The surface that this nanobody covers on its target, the toxin component of a Bacillota toxin-antitoxin system, is a stretch of β-sheet bordered by loops and helices. It offers an exposed tyrosine, a cluster of acidic side chains, a partly nonpolar patch and, on a flanking helix, an arginine.

Target sequence: MLTDLFLAQLKQWAAEDPEITALLVVGSYARGTNKADSDLDLVILTSRKADMVKGPSFVARFGDVERQQTEEYGACTSVRAWYRDGREIEFGLVEPSWASVPLDSGTHRVLSDGYLVLADKEGLFTDLKL

Starting nanobody: QVQLQESGGGLVQPGGSLRLSCAASGLTSNNYDMSWYRQAPGKERELVATTSGRGGSTQYADSVKGRFTISRDNAKNTVSLQMNSLKPEDTAVYYCNLDIDTRIYQHEYWGQGTQVTVSS

Modelled complex:
């Protein structure tokens, strides 16, 4: 699922979209422990979360969407997309304060489980100690 | 914004019963755990009962097994604690807890607490 081409698409999306402050891979793909049926877990730090979740139209950038589901978890809005090519991707949208130091204990656990930085326009993760 | 509102606390005689309720707002999923904790004066907060969002399993502290029952209504995002055969040592502030633990987002939410007093 996480091919060199797809990585480039994600990085380009983050670079082009002024609403994206940072983009991370988390979960099994970040650790390299993913299986063939693993979903891809992304965290998108954005100052304009409310605008991004409308529709949400950004999921169509990555393929033909068969089904999508939005779930609210308070500070995190989860947009899950099932693509017709069999990919399952969870887009977790949070405000940049999700990564404010000192880290919330939940953020600390997510990051400590393993993360990969695809974009970080404000250096939020450059010197982050876990 | 996730918010938790407890209700149902009060004063009861030993051997009596109370039913606590906790309603969660700000969620559209039921993929989270809900729990009751309690804190008596001068003591640390302790887990009383928990119910998972996945599989619906329940766990109880030894001190309440057979007397307390946790139940959950996912359609209303509500958890209840039926407390029977109450003892003075059950006197505490009871707190609702909601624990979101996904691969992307982890956070605990706490209610403000509801007082339970078991006294003659």
């Amino acid at each position: 699922m996480l091919t060199d081409l797809f990585l480039a698409q994600l990085k380009q999306w983050a670079a082009e979209d002024p609403e994206i402050t940072a983009l991370l891979v988390v979960g099994s793909y970040a650790r390299g422990t993913n299986k063939a049926d693993s979903d891809l877990d992304l965290v998108i730090l954005t100052s304009r979360k409310a605008d991004m979740v409308k529709g949400p139209s950004f999921v169509a950038r990555f393929g033909d969407v068969e089904r999508q589901q939005t779930e609210e978890y308070g500070a995190c809005t989860s947009v899950r997309a099932w693509y017709r090519d069999g990919r399952e991707i969870e887009f977790g949208l949070v405000e940049p304060s999700w990564a404010s130091v000192p880290l919330d204990s939940g953020t600390h656990r997510v990051l400590s489980d393993g993360y990969l930085v695809l974009a970080d326009k404000e250096g939020l993760f450059t010197d982050l100690k876990l | 914004q996730v918010q938790l509102q407890e209700s149902g606390g009060g004063l009861v005689q030993p051997g009596g019963s109370l039913r606590l309720s906790c309603a969660a707002s700000g969620l559209t999923s039921n993929n989270y755990d809900m729990s009751w904790y309690r804190q008596a004066p001068g003591k640390e907060r302790e887990l009383v009962a928990t119910t998972s969002g996945r599989g619906g399993s329940t766990q109880y502290a030894d001190s309440v097994k057979g007397r307390f029952t946790i139940s959950r209504d996912n359609a209303k995002n509500t958890v209840s604690l039926q407390m029977n055969s109450l003892k003075p040592e059950d006197t505490a502030v009871y707190y609702c807890n909601l624990d979101i633990d996904t691969r992307i987002y982890q956070h605990e939410y706490w209610g403000q607490g509801t007082q339970v007093t078991v006294s003659s």

Residues are numbered sequentially along each chain, without an antibody numbering scheme. In the starting design, the binder's CDR1 residues L27, T28 and S29 lie along target E71, E72 and Y73. In CDR3, I100 and T102 also meet target Y73, R103 pairs with target D39 and D41, and I104 and Y105 gather around target C76. Binder Q106 reaches target G106, R109 and V110, while H107 hydrogen-bonds to target D104.

All structures and binding outcomes described here are computed rather than measured. Each variant is built on the best design so far, the incumbent, and compared with it.

## Variant 1: S29I and I100V

With S29I in CDR1 and I100V in CDR3, predicted binding is far weaker. In the starting design, binder S29 rests against target E71 and hydrogen-bonds to Y73, which binder I100 also touches. Isoleucine removes the serine hydroxyl, and valine shortens a nonpolar contact. Either could loosen the hold on Y73, but the variant cannot be placed reliably on the target, so its contacts are unknown. The starting design remains the incumbent.

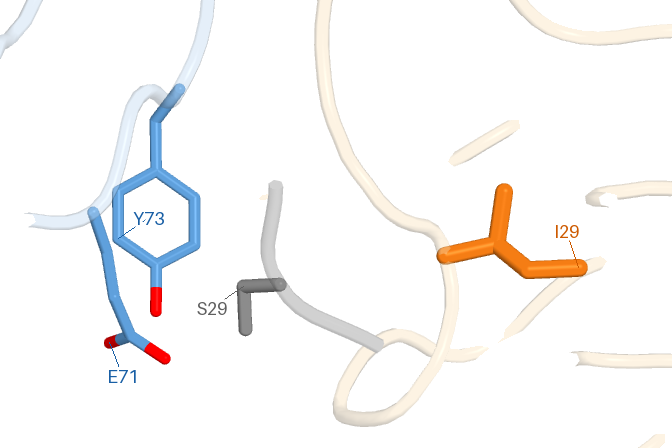
S29I laid onto the earlier design's pose, with the old side chain in gray, the new one in orange, and target E71 and Y73 in blue. Only one of the repeated predictions is pictured each time, with dashes for its possible hydrogen bonds; the discussion ignores those that don't recur across predictions.

## Variant 2: T28Q and Q106S

T28Q and Q106S together make predicted binding stronger. Binder position 28 loses its side-chain hydrogen bond to target E72 but keeps the one between backbones, which needs no particular side chain. At 106, the small serine retains contact with target G106 and gives up R109 and V110. Binder D101 now forms a salt bridge with target R109, while T102 eases away from target Y73. Serine may leave room for that charge pair, although neither replacement is tested alone. Both are carried forward.

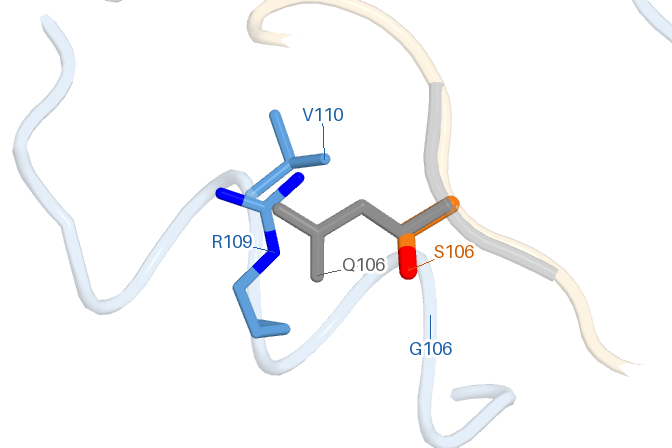
Binder replacement Q106S beside target G106, R109 and V110.

## Variant 3: I100V and S106Y

Combining I100V with S106Y leaves predicted binding much weaker than the new incumbent's. Valine still reaches target Y73, the tyrosine spreads over target G106, R109 and V110, and binder T102 returns to Y73. However, binder R103 and I104 lose close contact with target D41 and V43, respectively. Added contact in one place may thus unseat the loop in another.

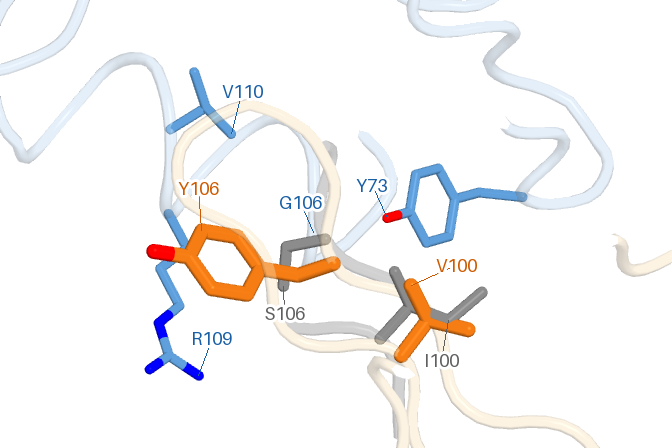
S106Y and I100V with target Y73, G106, R109 and V110.

## Variant 4: D101N and S106D

The pair D101N and S106D weakens predicted binding. Neutral N101 has no lasting contact with the target, and the salt bridge to target R109 passes to binder D106. Binder I104 also gains contact with target G92. A charge pair made from a different position is apparently not an equal trade, perhaps because aspartate so close to the helix must shed water. Neither replacement is kept.

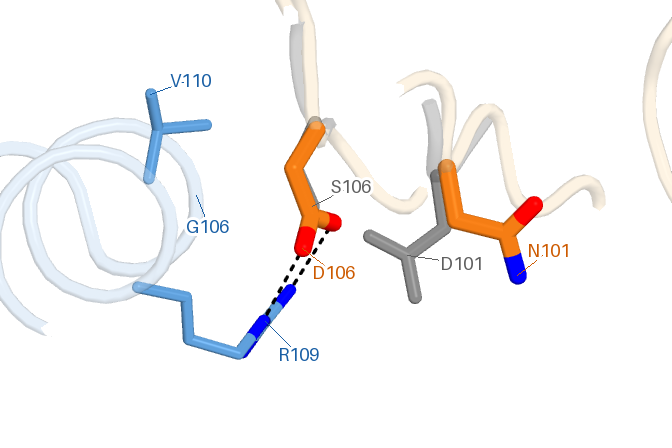
S106D and D101N near target G106, R109 and V110.

## Variant 5: I104L and Y105Q

After I104L and Y105Q, predicted binding is far weaker. In the incumbent, binder I104 sits against target D41, V43, S78 and E90, and Y105 lies among target Y73, A75, C76 and W98. Leucine moves a branch point, while glutamine puts a flexible polar group where a broad ring was. No dependable binding arrangement emerges, plausibly because this largely nonpolar fit is spoiled.

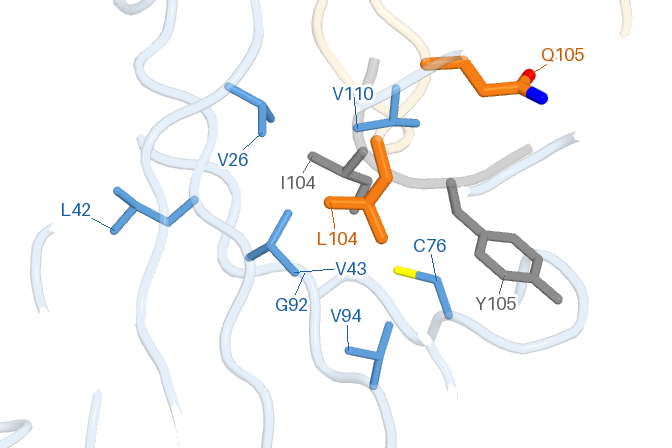
I104L and Y105Q with target V26, L42, V43, C76, G92, V94 and V110.

## Variant 6: I100L and R103I

Introducing I100L and R103I sharply weakens predicted binding. Isoleucine cannot make the salt bridges that binder R103 forms with target D39 and D41, and it offers these acids no hydrogen bond in exchange. Leucine also alters the shape presented to target Y73. Both are possible costs, but the modelled complex is too uncertain to tell them apart.

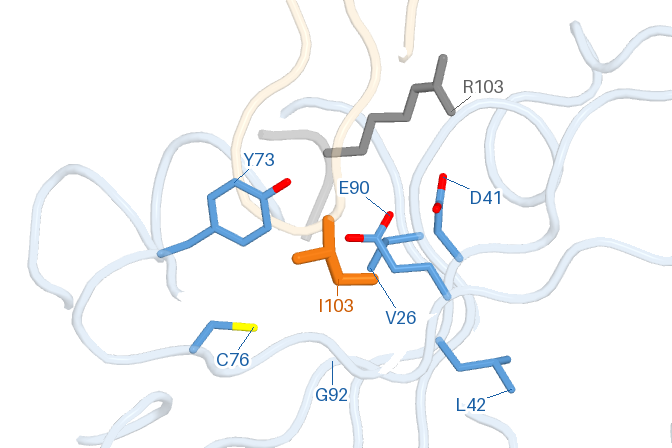
R103I shown with target V26, D41, L42, Y73, C76, E90 and G92.

## Variant 7: R103W and S106W

Two tryptophans, R103W and S106W, give far weaker predicted binding. The first removes the positive charge facing target D39 and D41. The second puts the largest side chain where a serine sat against target G106. Crowding and lost charge pairing are reasonable suspects, though there is no trustworthy structure in which to check them.

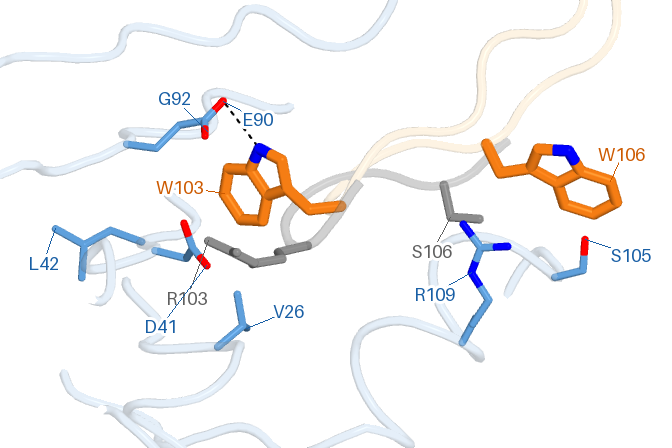
R103W and S106W among target V26, D41, L42, E90, G92, S105 and R109.

## Variant 8: R103K and Y105N

When R103K is paired with Y105N, predicted binding is much weaker, and the binder finds no convincing position. Lysine keeps the charge that suits target D39 and D41, whereas asparagine is too short and polar to imitate a ring among target Y73, A75, C76 and W98. Chemistry points more to Y105N, but this variant alone cannot assign the loss.

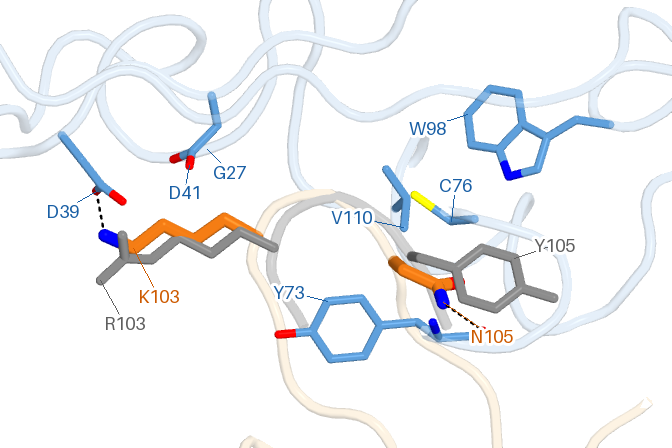
R103K and Y105N with target G27, D39, D41, Y73, C76, W98 and V110.

## Variant 9: I104L and Y105F

For I104L with Y105F, predicted binding is weaker. Phenylalanine preserves the ring's contacts with target Y73, A75, C76 and W98. Leucine still meets target D41, V43 and E90 but no longer S78, which suggests that branching at binder position 104 matters. The setback is milder than in variant 5, which differs only in having glutamine at 105, so the ring is favored there.

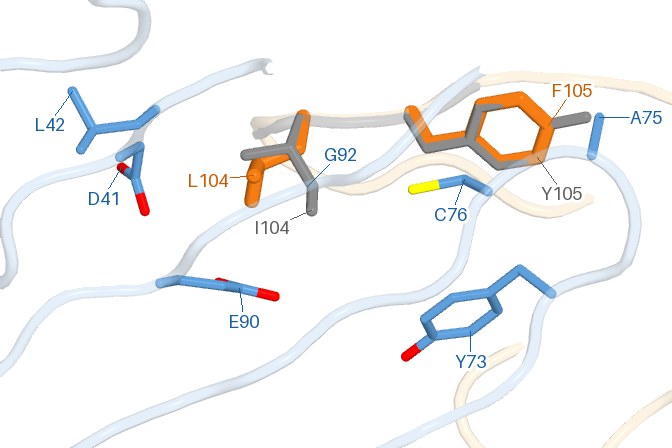
I104L and Y105F against target D41, L42, Y73, A75, C76, E90 and G92.

## Variant 10: I100L and S106T

I100L and S106T produce a large drop in predicted binding. Leucine rearranges the carbons that touched target Y73, and threonine adds a methyl group near target G106. The variant's placement is unresolved, so contacts cannot explain why such small changes cost so much. Every variant so far that alters binder I100 has fared badly, though always with a second replacement.

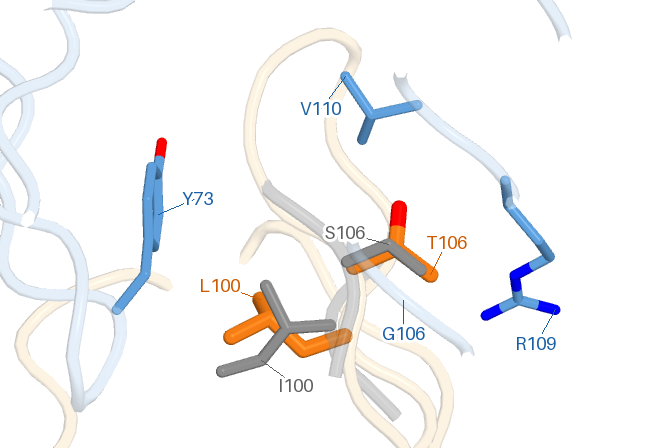
S106T and I100L alongside target Y73, G106, R109 and V110.

## Variant 11: D101N and T102I

With D101N and T102I, predicted binding is stronger. Binder T102 only grazed target Y73 and V110, whereas isoleucine settles against the Y73 ring. Binder I104 also extends its contacts to target C76 and G92. Meanwhile N101 gives up the salt bridge and merely brushes target R109. Better nonpolar packing probably outweighs the lost charge pair, although T102I is not tested alone. Both replacements join the incumbent.

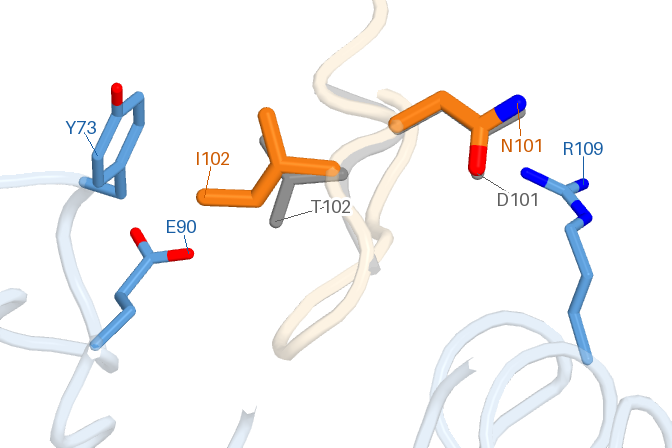
T102I and D101N with target Y73, E90 and R109.

## Variant 12: S29H and Y105K

S29H together with Y105K makes predicted binding far weaker. In the incumbent, binder S29 hydrogen-bonds to target E71 and Y73, an arrangement that the bulkier histidine may be unable to copy. Lysine at 105 replaces the ring with a charged chain near target A75, C76 and W98. These explanations rest on the old contacts, since the new complex is not modelled with confidence.

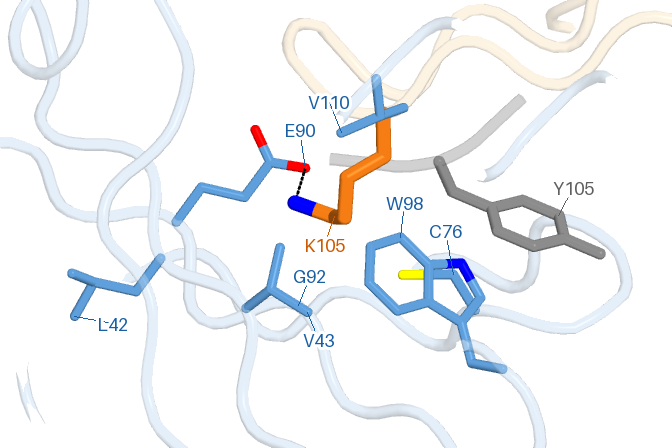
Y105K shown with target L42, V43, C76, E90, G92, W98 and V110.

## Variant 13: R103K and Y105F

R103K and Y105F leave predicted binding essentially unchanged. Lysine maintains the salt bridges to target D39 and D41, and phenylalanine keeps the tyrosine's neighbors, so the hydroxyl appears dispensable. This shifts suspicion toward Y105N in variant 8 and I104L in variant 9, although those were built on an earlier incumbent. With no gain, R103 and Y105 stay.

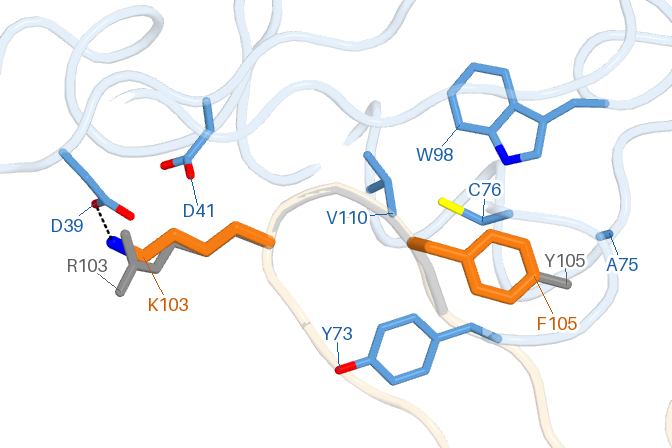
Y105F and R103K beside target D39, D41, Y73, A75, C76, W98 and V110.

## Variant 14: D99Q and R103Y

The replacements D99Q and R103Y weaken predicted binding greatly. Binder D99 had only a glancing contact with target R109, and glutamine makes no persistent one. Tyrosine at 103 leaves target D39 and D41, lying instead against target V26, G27 and V110 and hydrogen-bonding to D113. These new contacts seem a poor exchange for the acidic pair, though D99Q could also affect the loop's shape.

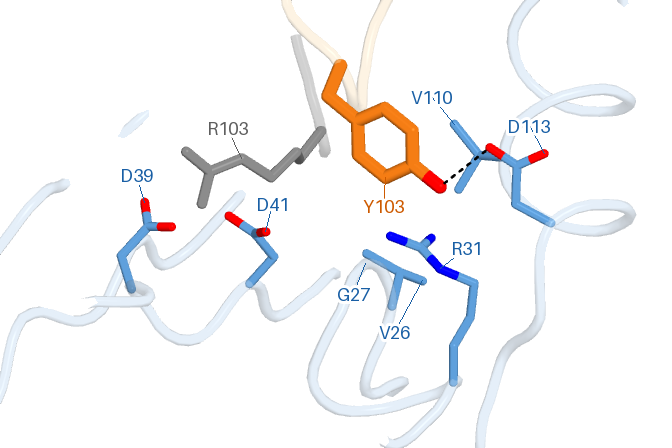
R103Y amid target V26, G27, R31, D39, D41, V110 and D113.

## Variant 15: R103S and I104V

With R103S and I104V, predicted binding stays about level. Serine loses the salt bridges but still touches target D41 and hydrogen-bonds to it. Valine, β-branched like isoleucine, keeps target D41, V43, E90 and G92 while losing C76 and S78, and binder N101 moves against target R109. Positive charge at 103 is therefore not essential in this setting, where a polar partner for D41 may suffice. The incumbent is retained.

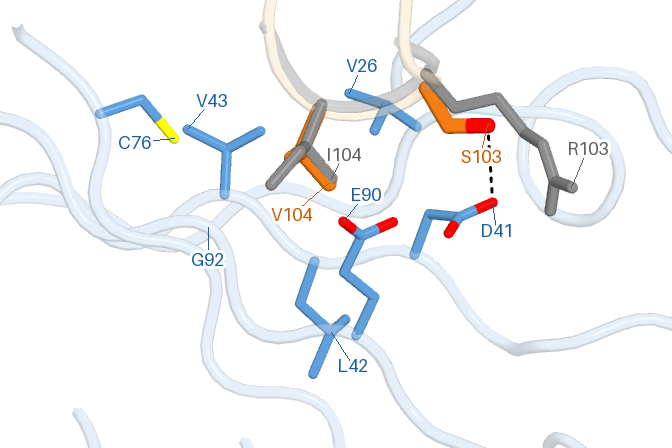
I104V and R103S with target V26, D41, L42, V43, C76, E90 and G92.

## Variant 16: Q28W and S106N

Q28W plus S106N yields much weaker predicted binding. Tryptophan keeps the backbone hydrogen bond to target E72. Binder S106 by now touches target G106 and hydrogen-bonds to R109, and asparagine does the same while adding V110. The visible loss is between binder L27 and target Y73, hinting at a shifted CDR1, but the contacts do not account well for so large a decline.

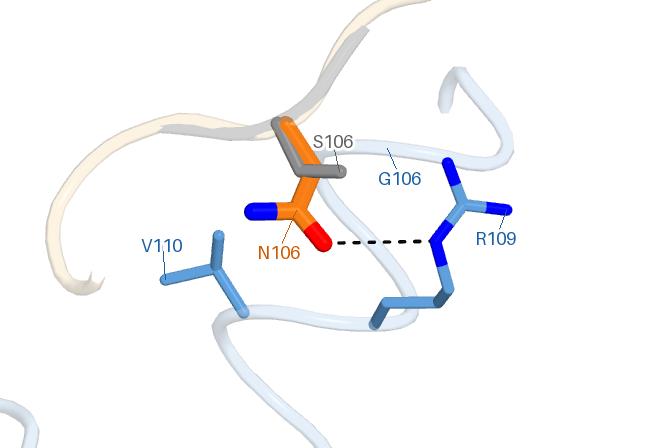
S106N next to target G106, R109 and V110.

## The resulting design

The best design overall is variant 11, carrying T28Q, D101N, T102I and Q106S. Its predicted binding is far stronger than the starting design's, and its interface is modelled with moderate confidence.

Final sequence: QVQLQESGGGLVQPGGSLRLSCAASGLQSNNYDMSWYRQAPGKERELVATTSGRGGSTQYADSVKGRFTISRDNAKNTVSLQMNSLKPEDTAVYYCNLDINIRIYSHEYWGQGTQVTVSS

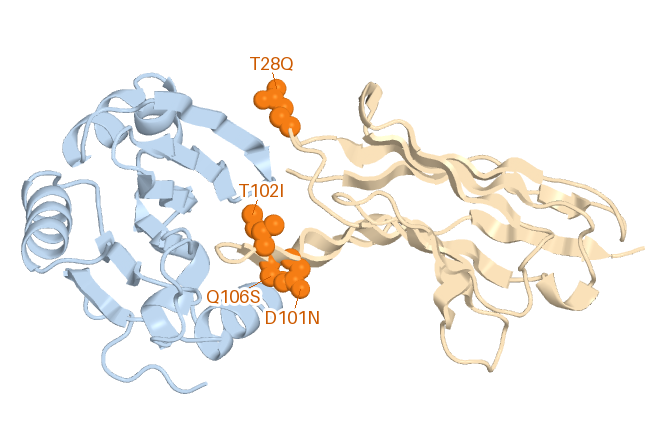
The whole final complex, with the target in pale blue, the binder in pale orange and the side chains that differ from the start as orange spheres.

## What this target wants

Because replacements came in pairs, preferences at single positions are mostly inferences. The predictions favor surrounding target Y73 with binder L27, N31, a small hydrogen-bonding S29, and isoleucines at 100 and 102. Binder position 28 holds target E72 through its backbone, and H107 supplies a hydrogen bond to target D104.

Further along CDR3, they favor a β-branched nonpolar residue at 104, isoleucine or possibly valine, and an aromatic tyrosine or phenylalanine at 105. Position 103 does best with a partner for target D41: arginine, lysine or, alongside V104, serine. At 106, a small serine suits the target helix, while a salt bridge to target R109 appears optional.

The predictions argue against polar or charged substitutes for the ring at 105, leucine at 104, hydrophobic or aromatic residues at 103, reshaping I100, and enlarging the serines at 29 and 106, even where a larger residue adds contacts.